# A nanobody against a CopY/TcrY copper transport repressor

A phenylalanine juts from a strand of the target, a Eubacteriales copper transport repressor of the CopY/TcrY family, into a hydrophobic cluster on the starting nanobody. Nearby, the nanobody's CDR3 loop pairs with another strand and reaches a helix.

Target: MKQKIRLTKSEQEIMDVLWKQGEALTSSEIIEFSTNRSWSNTSIHLLLKSLLDKSVIEVDGFKRTTKNYARTFKPSISQYDYFFQENFRGIPLEKRMKFIEAVIQDTSLEELDAIEKIILELQ

Starting nanobody: QLQLVESGGGLVQAGGSLRLSCTASGSAEFMGWFRQGPGKEREFVAYIRVSLGSTYYADSVKGRFTISRDNAKNTLYLQMNSLKSEDTAVYYCAAIRSFYVPEVDVWGKGTRVTVSS

Computed backbone of the complex, before any changes:
Amino acid sequence: MKQKIRLTKSEQEIMDVLWKQGEALTSSEIIEFSTNRSWSNTSIHLLLKSLLDKSVIEVDGFKRTTKNYARTFKPSISQYDYFFQENFRGIPLEKRMKFIEAVIQDTSLEELDAIEKIILELQ
Amino acid sequence: QLQLVESGGGLVQAGGSLRLSCTASGSAEFMGWFRQGPGKEREFVAYIRVSLGSTYYADSVKGRFTISRDNAKNTLYLQMNSLKSEDTAVYYCAAIRSFYVPEVDVWGKGTRVTVSS
């Protein structure tokens, strides 16, 4: 429903890790998999809270640690839906149609057949 | 100091229902239920983010169990329907008091649920 979701640079970096891994991660795992990150380890829970508040991640479950159980997090919005929001939602119809036309012109016959199937399913 | 007290466990026939309660002595950011069956490790069942009411369920209980909270009574509930023998376990109320704590930091003593066939 709603809303243009705005992510900061650090939030985007965390989302990129979550989208890449394809499985739910603890905060420690997010830190481990965040190579060349712009945020410090001490910010992880503040960033995760912000992402939860924005409804772009959710707690998926819990993973056993040495002595306890830690929350795991997964995306609640796909990487593709986010890309669409950032680049195409709210632009004039005329501009979206020009972009769609350009994509179609660069599309193979096999891809066009797949696009047709997607369109038929949306109807 | 946050304390969690469970109640509502008991013996129930397969296919039956049971409602667990957990009364909290203070506030927490997340509250939930775990369970430990005979010979098994403790496993996640359901949680709620107290401030927003968002809920999540383990796949094994999805559609059969419902977590809810009464804010006025500071009480967490787990409605368990269509119970199976696999649901036999000690059920623990759990809380995470703050976003900055990654793990469960408060546990209840547990309440036993036995599902007989």

Numbering is sequential along each chain, rather than following an antibody scheme. All structures and binding changes here are computational predictions, not observations. Each variant is made from the best design so far, called the parent.

## Variant 1

Will the target be bound less tightly after changing the binder's phenylalanine 30 to arginine, tyrosine 47 to serine and tyrosine 100 to leucine?

Yes, less tightly, by prediction, so the parent stays. Position 30 trades target Arg71 for Val59, Ser47 loses a hydrogen bond to target Val59's backbone, and Leu100 keeps target Leu46 but loses His45. Removing three aromatic rings probably costs packing.

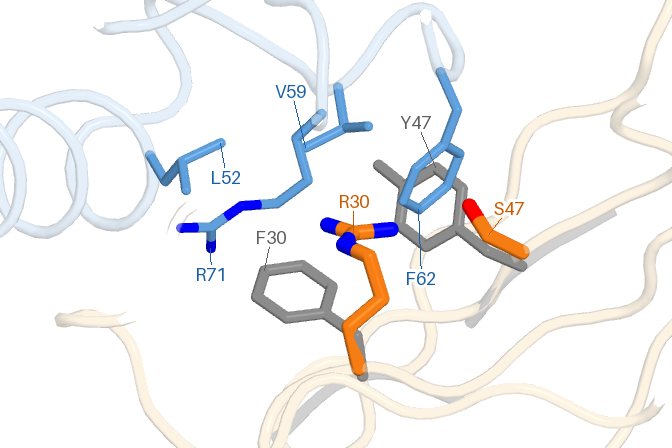
Phenylalanine 30 to arginine and tyrosine 47 to serine, old side chains gray and new orange, with target Val59, Phe62 and Arg71 in blue. Each close-up shows one of several predicted models, with close polar atoms joined by dashes; the text counts only contacts that most of the models share.

## Variant 2

Are leucine 52 to arginine, tyrosine 100 to serine and proline 102 to serine a help, a hindrance or neither?

Neither, really: predicted binding is similar, and the parent stays. Binder Arg52 gains a salt bridge with target Asp53, while both serines give up packing on the helix and make only backbone hydrogen bonds. Gain and loss may cancel.

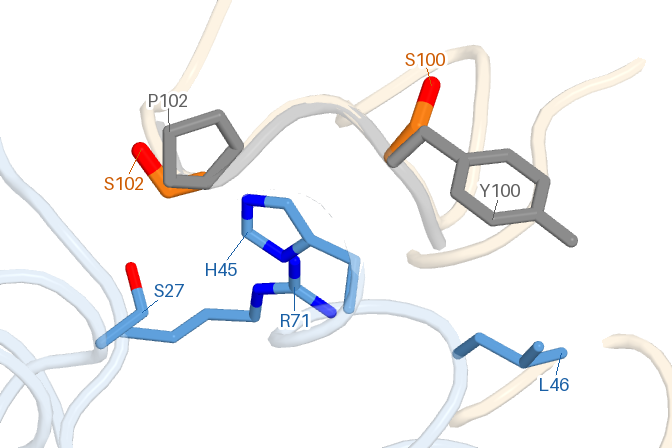
Proline 102 to serine and tyrosine 100 to serine, with target His45, Leu46 and Arg71.

## Variant 3

Which binds more tightly, the parent or a variant with tyrosine 47 to phenylalanine, phenylalanine 99 to tryptophan and valine 104 to isoleucine?

The variant, by prediction, and it becomes the parent. Binder Phe47 exchanges a hydrogen bond to target Val59 for packing against Phe62, and Ile104 keeps valine's contacts, including Phe62. Better burial of that ring may explain the gain, since Trp99 rests against target Lys49 but loses Leu52 and Arg71.

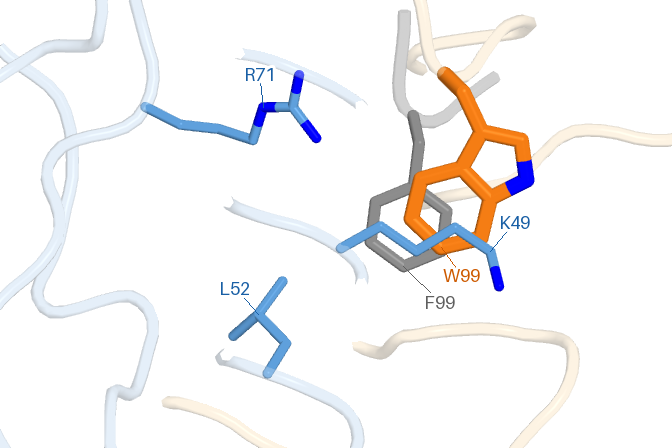
Phenylalanine 99 to tryptophan, with target Lys49, Leu52 and Arg71.

## Variant 4

Tighter or looser binding after methionine 31 to tryptophan and tyrosine 100 to phenylalanine?

Tighter, the model predicts, and both carry forward. Binder Phe100 lies against target His45 and Leu46, which the parent's tyrosine only grazes. Neighbouring Trp99 gains target Leu48, Phe73 and a hydrogen bond to His45's backbone. Trp31 makes no lasting contact, though it could act indirectly.

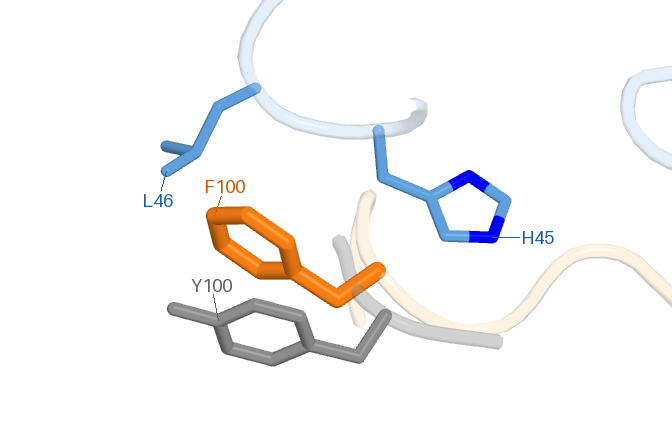
Tyrosine 100 to phenylalanine, with target His45 and Leu46.

## Variant 5

Is binding preserved, improved or reduced following arginine 49 to tyrosine, leucine 52 to arginine and proline 102 to alanine?

Improved, as computed, making this the parent. Binder Tyr49 keeps contact with target Leu52 while removing a positive charge beside target Lys49, plausibly easing repulsion. Binder Arg52 also settles against that leucine. Ala102 loses target His45 but retains the backbone bond to Arg71.

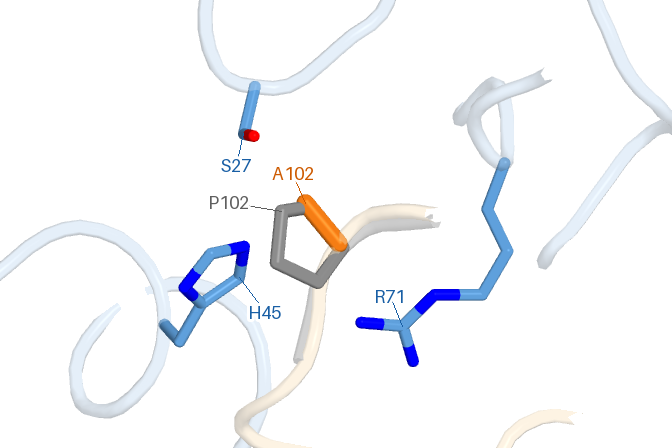
Proline 102 to alanine, with target Ser27, His45 and Arg71.

## Variant 6

True or false: phenylalanine 47 to tyrosine, glutamate 103 to proline and isoleucine 104 to glutamate together weaken binding?

True; predicted binding is far weaker, and the parent stays. No reliable complex emerges. In the parent, binder residues 103 and 104 run alongside target Asn68 and Tyr69. Proline could distort that pairing, and Glu104 would bring a charge against target Phe62.

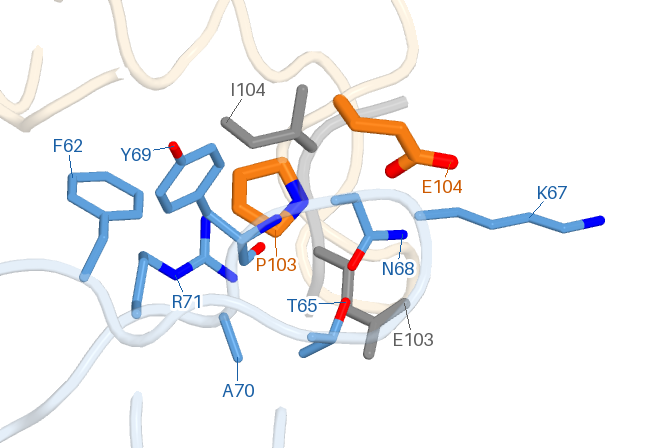
Glutamate 103 to proline and isoleucine 104 to glutamate, with target Phe62, Asn68 and Tyr69.

## Variant 7

Will the target be held less tightly after alanine 28 to isoleucine and phenylalanine 100 to serine?

Yes, the model says, so neither is kept. Binder Ser100 only brushes target His45 and misses Leu46, while Trp99 loses its bond to His45. Position 28 has no steady contact either way, so lost helix packing is the likelier cause.

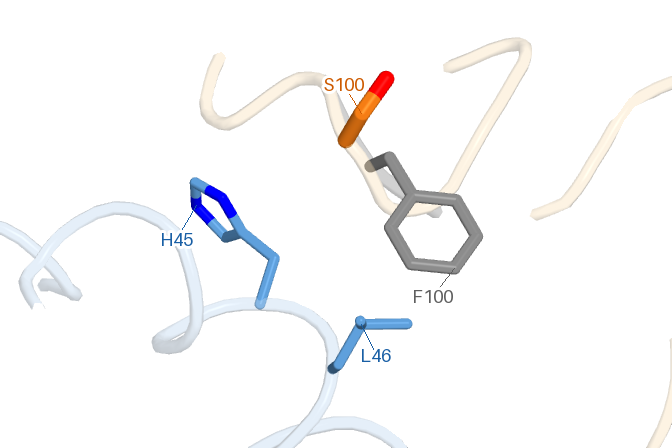
Phenylalanine 100 to serine, with target His45 and Leu46.

## Variant 8

What is your verdict on alanine 28 to phenylalanine, phenylalanine 30 to leucine and arginine 52 to leucine: help, hindrance or neither?

A large predicted hindrance; the parent stays. Binder Leu30 shifts from target Val59 to Phe62, position 52 only skims the helix, and Phe28 finds no steady partner. Binder Trp99 also loses target His45 and Leu48, suggesting that the disturbance spreads.

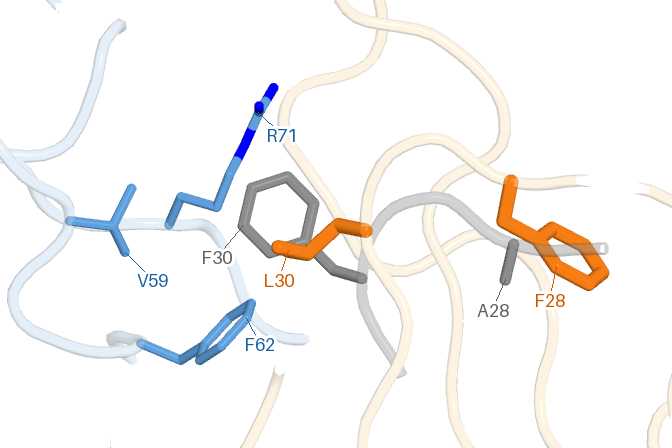
Phenylalanine 30 to leucine and alanine 28 to phenylalanine, with target Val59, Phe62 and Arg71.

## Variant 9

Compare the parent with a variant carrying phenylalanine 47 to valine, phenylalanine 100 to histidine and glutamate 103 to glutamine: which binds more tightly?

The parent does, by prediction, and it stays. Binder His100 loses target Leu46, and Gln103 loses target Thr65, perhaps because an amide accepts hydrogen bonds less strongly than a carboxylate. Val47 still reaches target Phe62, with a smaller side chain.

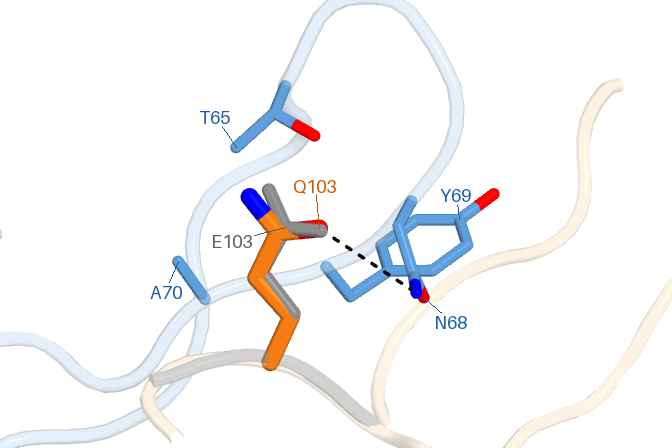
Glutamate 103 to glutamine, with target Thr65, Asn68, Tyr69 and Ala70.

## Variant 10

Tighter or looser after tyrosine 49 to arginine, tyrosine 56 to asparagine and tryptophan 99 to arginine?

Far looser, as modelled, so all are dropped. The binder cannot be placed with confidence. The parent's Trp99 nestles among target Leu48, Leu52, Val59 and Phe73, a hydrophobic pocket probably ill suited to arginine. Target Lys49 could also repel both new charges.

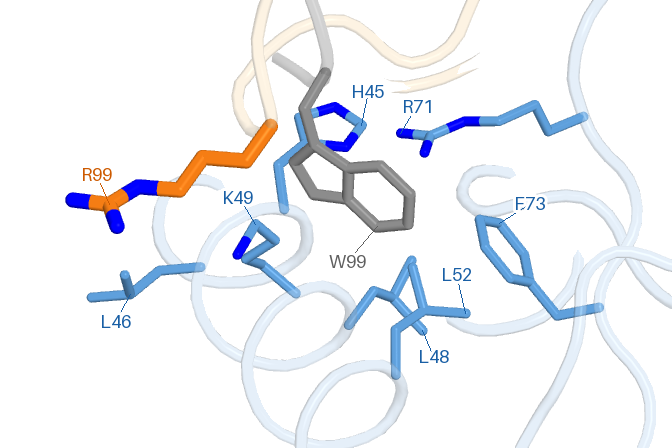
Tryptophan 99 to arginine, with target Leu48, Lys49, Leu52 and Phe73.

## Variant 11

Is binding preserved, improved or reduced following tyrosine 49 to asparagine, tyrosine 56 to phenylalanine and phenylalanine 100 to isoleucine?

Preserved, in the prediction, and the parent stays. Binder Asn49 hardly reaches target Leu52, and Ile100 keeps target His45 but loses Leu46. Phe56 may compensate by spreading along the target strand from Val59 to Phe62.

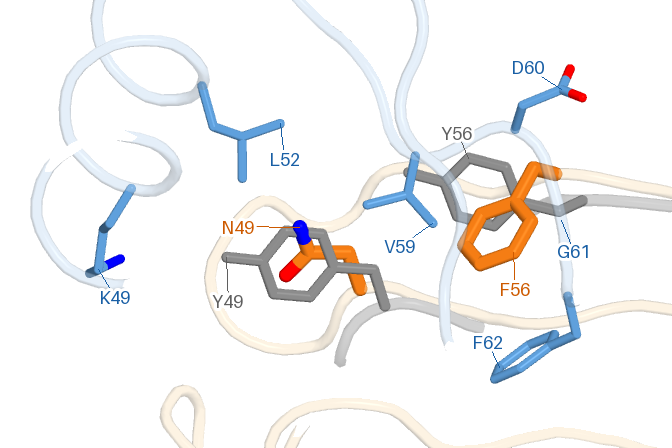
Tyrosine 56 to phenylalanine and tyrosine 49 to asparagine, with target Leu52 and Val59 through Phe62.

## Variant 12

True or false: a variant with phenylalanine 47 to leucine, glutamate 103 to arginine and isoleucine 104 to valine binds less tightly than the parent?

True, far less tightly by prediction, and it is discarded. Binder Arg103 loses glutamate's hydrogen bonds to target Thr65 and Asn68. Leu47 and Val104 keep their partners, so the charge reversal is the main suspect, though smaller side chains around target Phe62 may contribute.

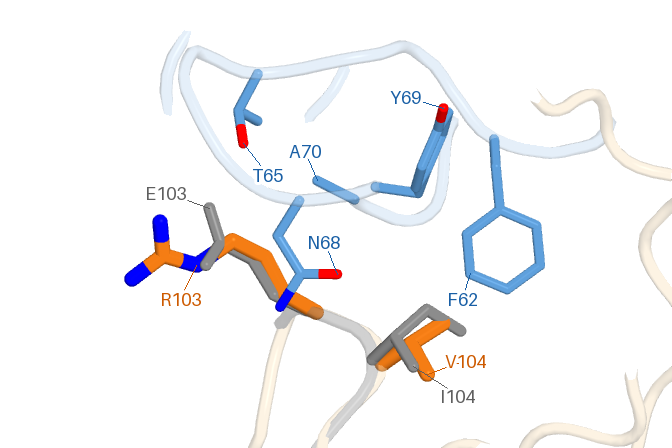
Glutamate 103 to arginine and isoleucine 104 to valine, with target Phe62, Thr65 and Asn68.

## Variant 13

Will the target be bound less tightly after phenylalanine 47 to isoleucine and valine 101 to glutamate?

Yes, predicted binding falls, and the parent stays. Binder Ile47 still meets target Phe62, and Glu101 keeps the backbone hydrogen bond to target Arg71. The contacts do not explain this loss.

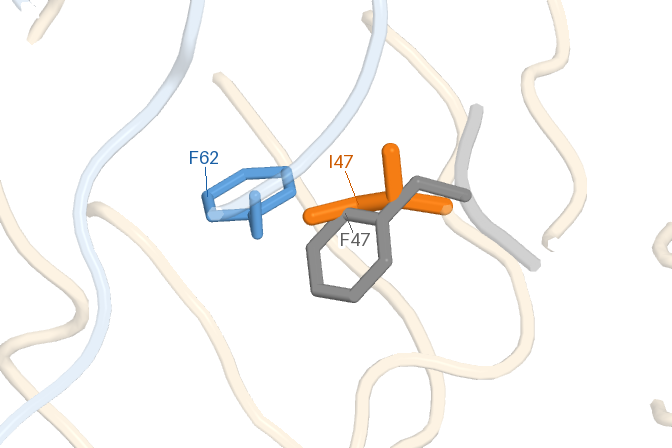
Phenylalanine 47 to isoleucine, with target Phe62.

## Variant 14

Help, hindrance or neither: arginine 52 to histidine, tryptophan 99 to leucine and glutamate 103 to tyrosine?

A hindrance, the model predicts; none is kept. Of tryptophan's many partners, binder Leu99 retains only target Lys49, and Tyr103 loses the hydrogen bonds to target Thr65 and Asn68. A new bond from His52 to target Asp53's backbone apparently cannot compensate.

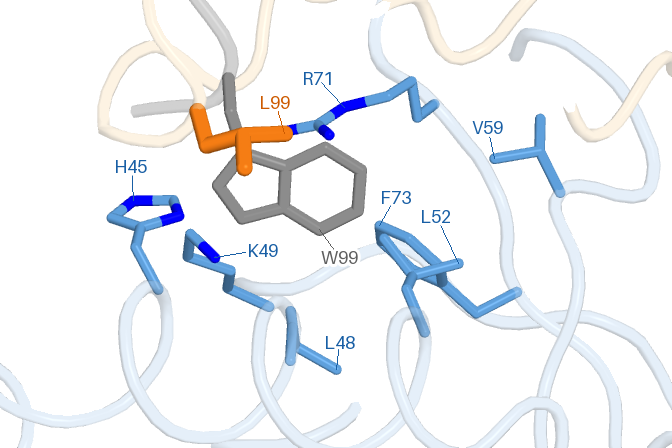
Tryptophan 99 to leucine, with target His45, Leu48, Lys49 and Phe73.

## Variant 15

Which binds more tightly, the parent or a variant with tyrosine 49 to aspartate, arginine 52 to lysine and isoleucine 104 to leucine?

The parent, by a wide predicted margin, so it stays. Binder Asp49 loses touch with the target, while Lys52 bonds to target Leu52's backbone. Leu104 keeps isoleucine's contacts, yet binder Ile96 leaves target Phe62 and Ala102 loses its bond to target Arg71. Either altered branching at 104 or the new acid might unsettle the fit.

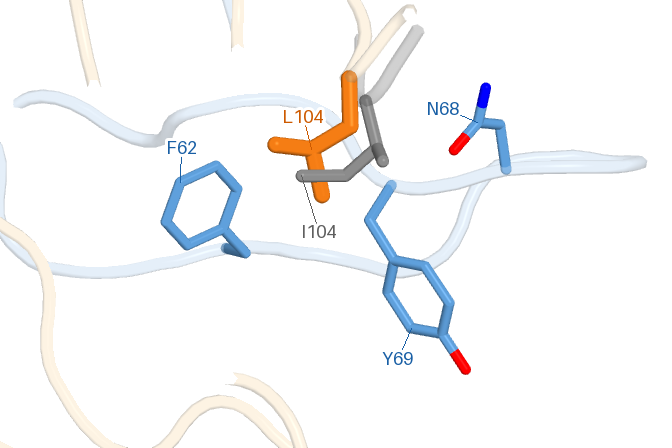
Isoleucine 104 to leucine, with target Phe62, Asn68 and Tyr69.

## Variant 16

Tighter or looser after phenylalanine 30 to tyrosine and arginine 52 to glutamate?

Much looser, as computed, and the parent stays. Binder Tyr30 keeps target Val59 and Arg71, whereas Glu52 brings negative charge close to target Asp53. Repulsion is plausible, although the added hydroxyl is not tested separately.

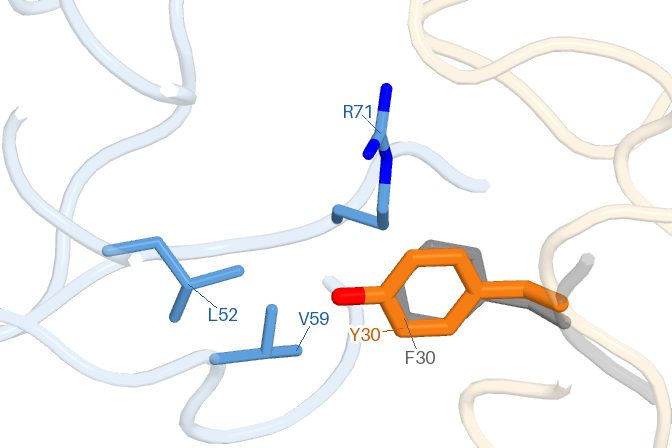
Phenylalanine 30 to tyrosine, with target Leu52, Val59 and Arg71.

## What this target wants

The best design is variant 5: QLQLVESGGGLVQAGGSLRLSCTASGSAEFWGWFRQGPGKEREFVAFIYVSRGSTYYADSVKGRFTISRDNAKNTLYLQMNSLKSEDTAVYYCAAIRSWFVAEIDVWGKGTRVTVSS

It accumulates Trp31, Phe47, Tyr49, Arg52, Trp99, Phe100, Ala102 and Ile104. Its predicted binding is far better than the starting nanobody's, with moderate confidence in the interface.

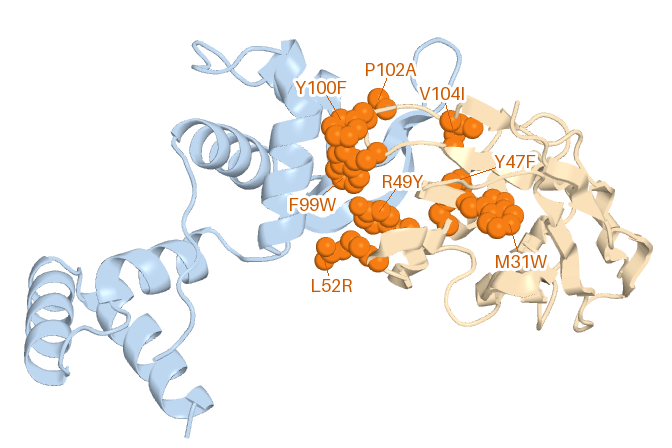
The final complex, target pale blue and binder pale orange, with side chains that differ from the start as orange spheres.

Because substitutions come in groups, individual preferences remain inferences. Against the target helix, the predictions favor a pocket-filling tryptophan at binder position 99 and phenylalanine at 100, although isoleucine at 100 is tolerated in one combination. Around target Phe62, they favor binder Phe47 and Ile104 alongside the unchanged Phe34, Phe44 and Ile96, with Phe30 covering target Val59 and Arg71.

They also favor keeping the backbone bonds from binder positions 101, 102 and 104 to target Arg71, Tyr69 and Asn68, and glutamate at 103 to accept hydrogen bonds from the target loop. Beside target Leu52, they prefer a neutral residue at binder position 49 and arginine at 52.

The predictions argue against charge at binder positions 49, 99 or 104, an acid facing target Asp53, proline at 103, and trading the aromatic rings at 30, 47 or 99 for smaller side chains.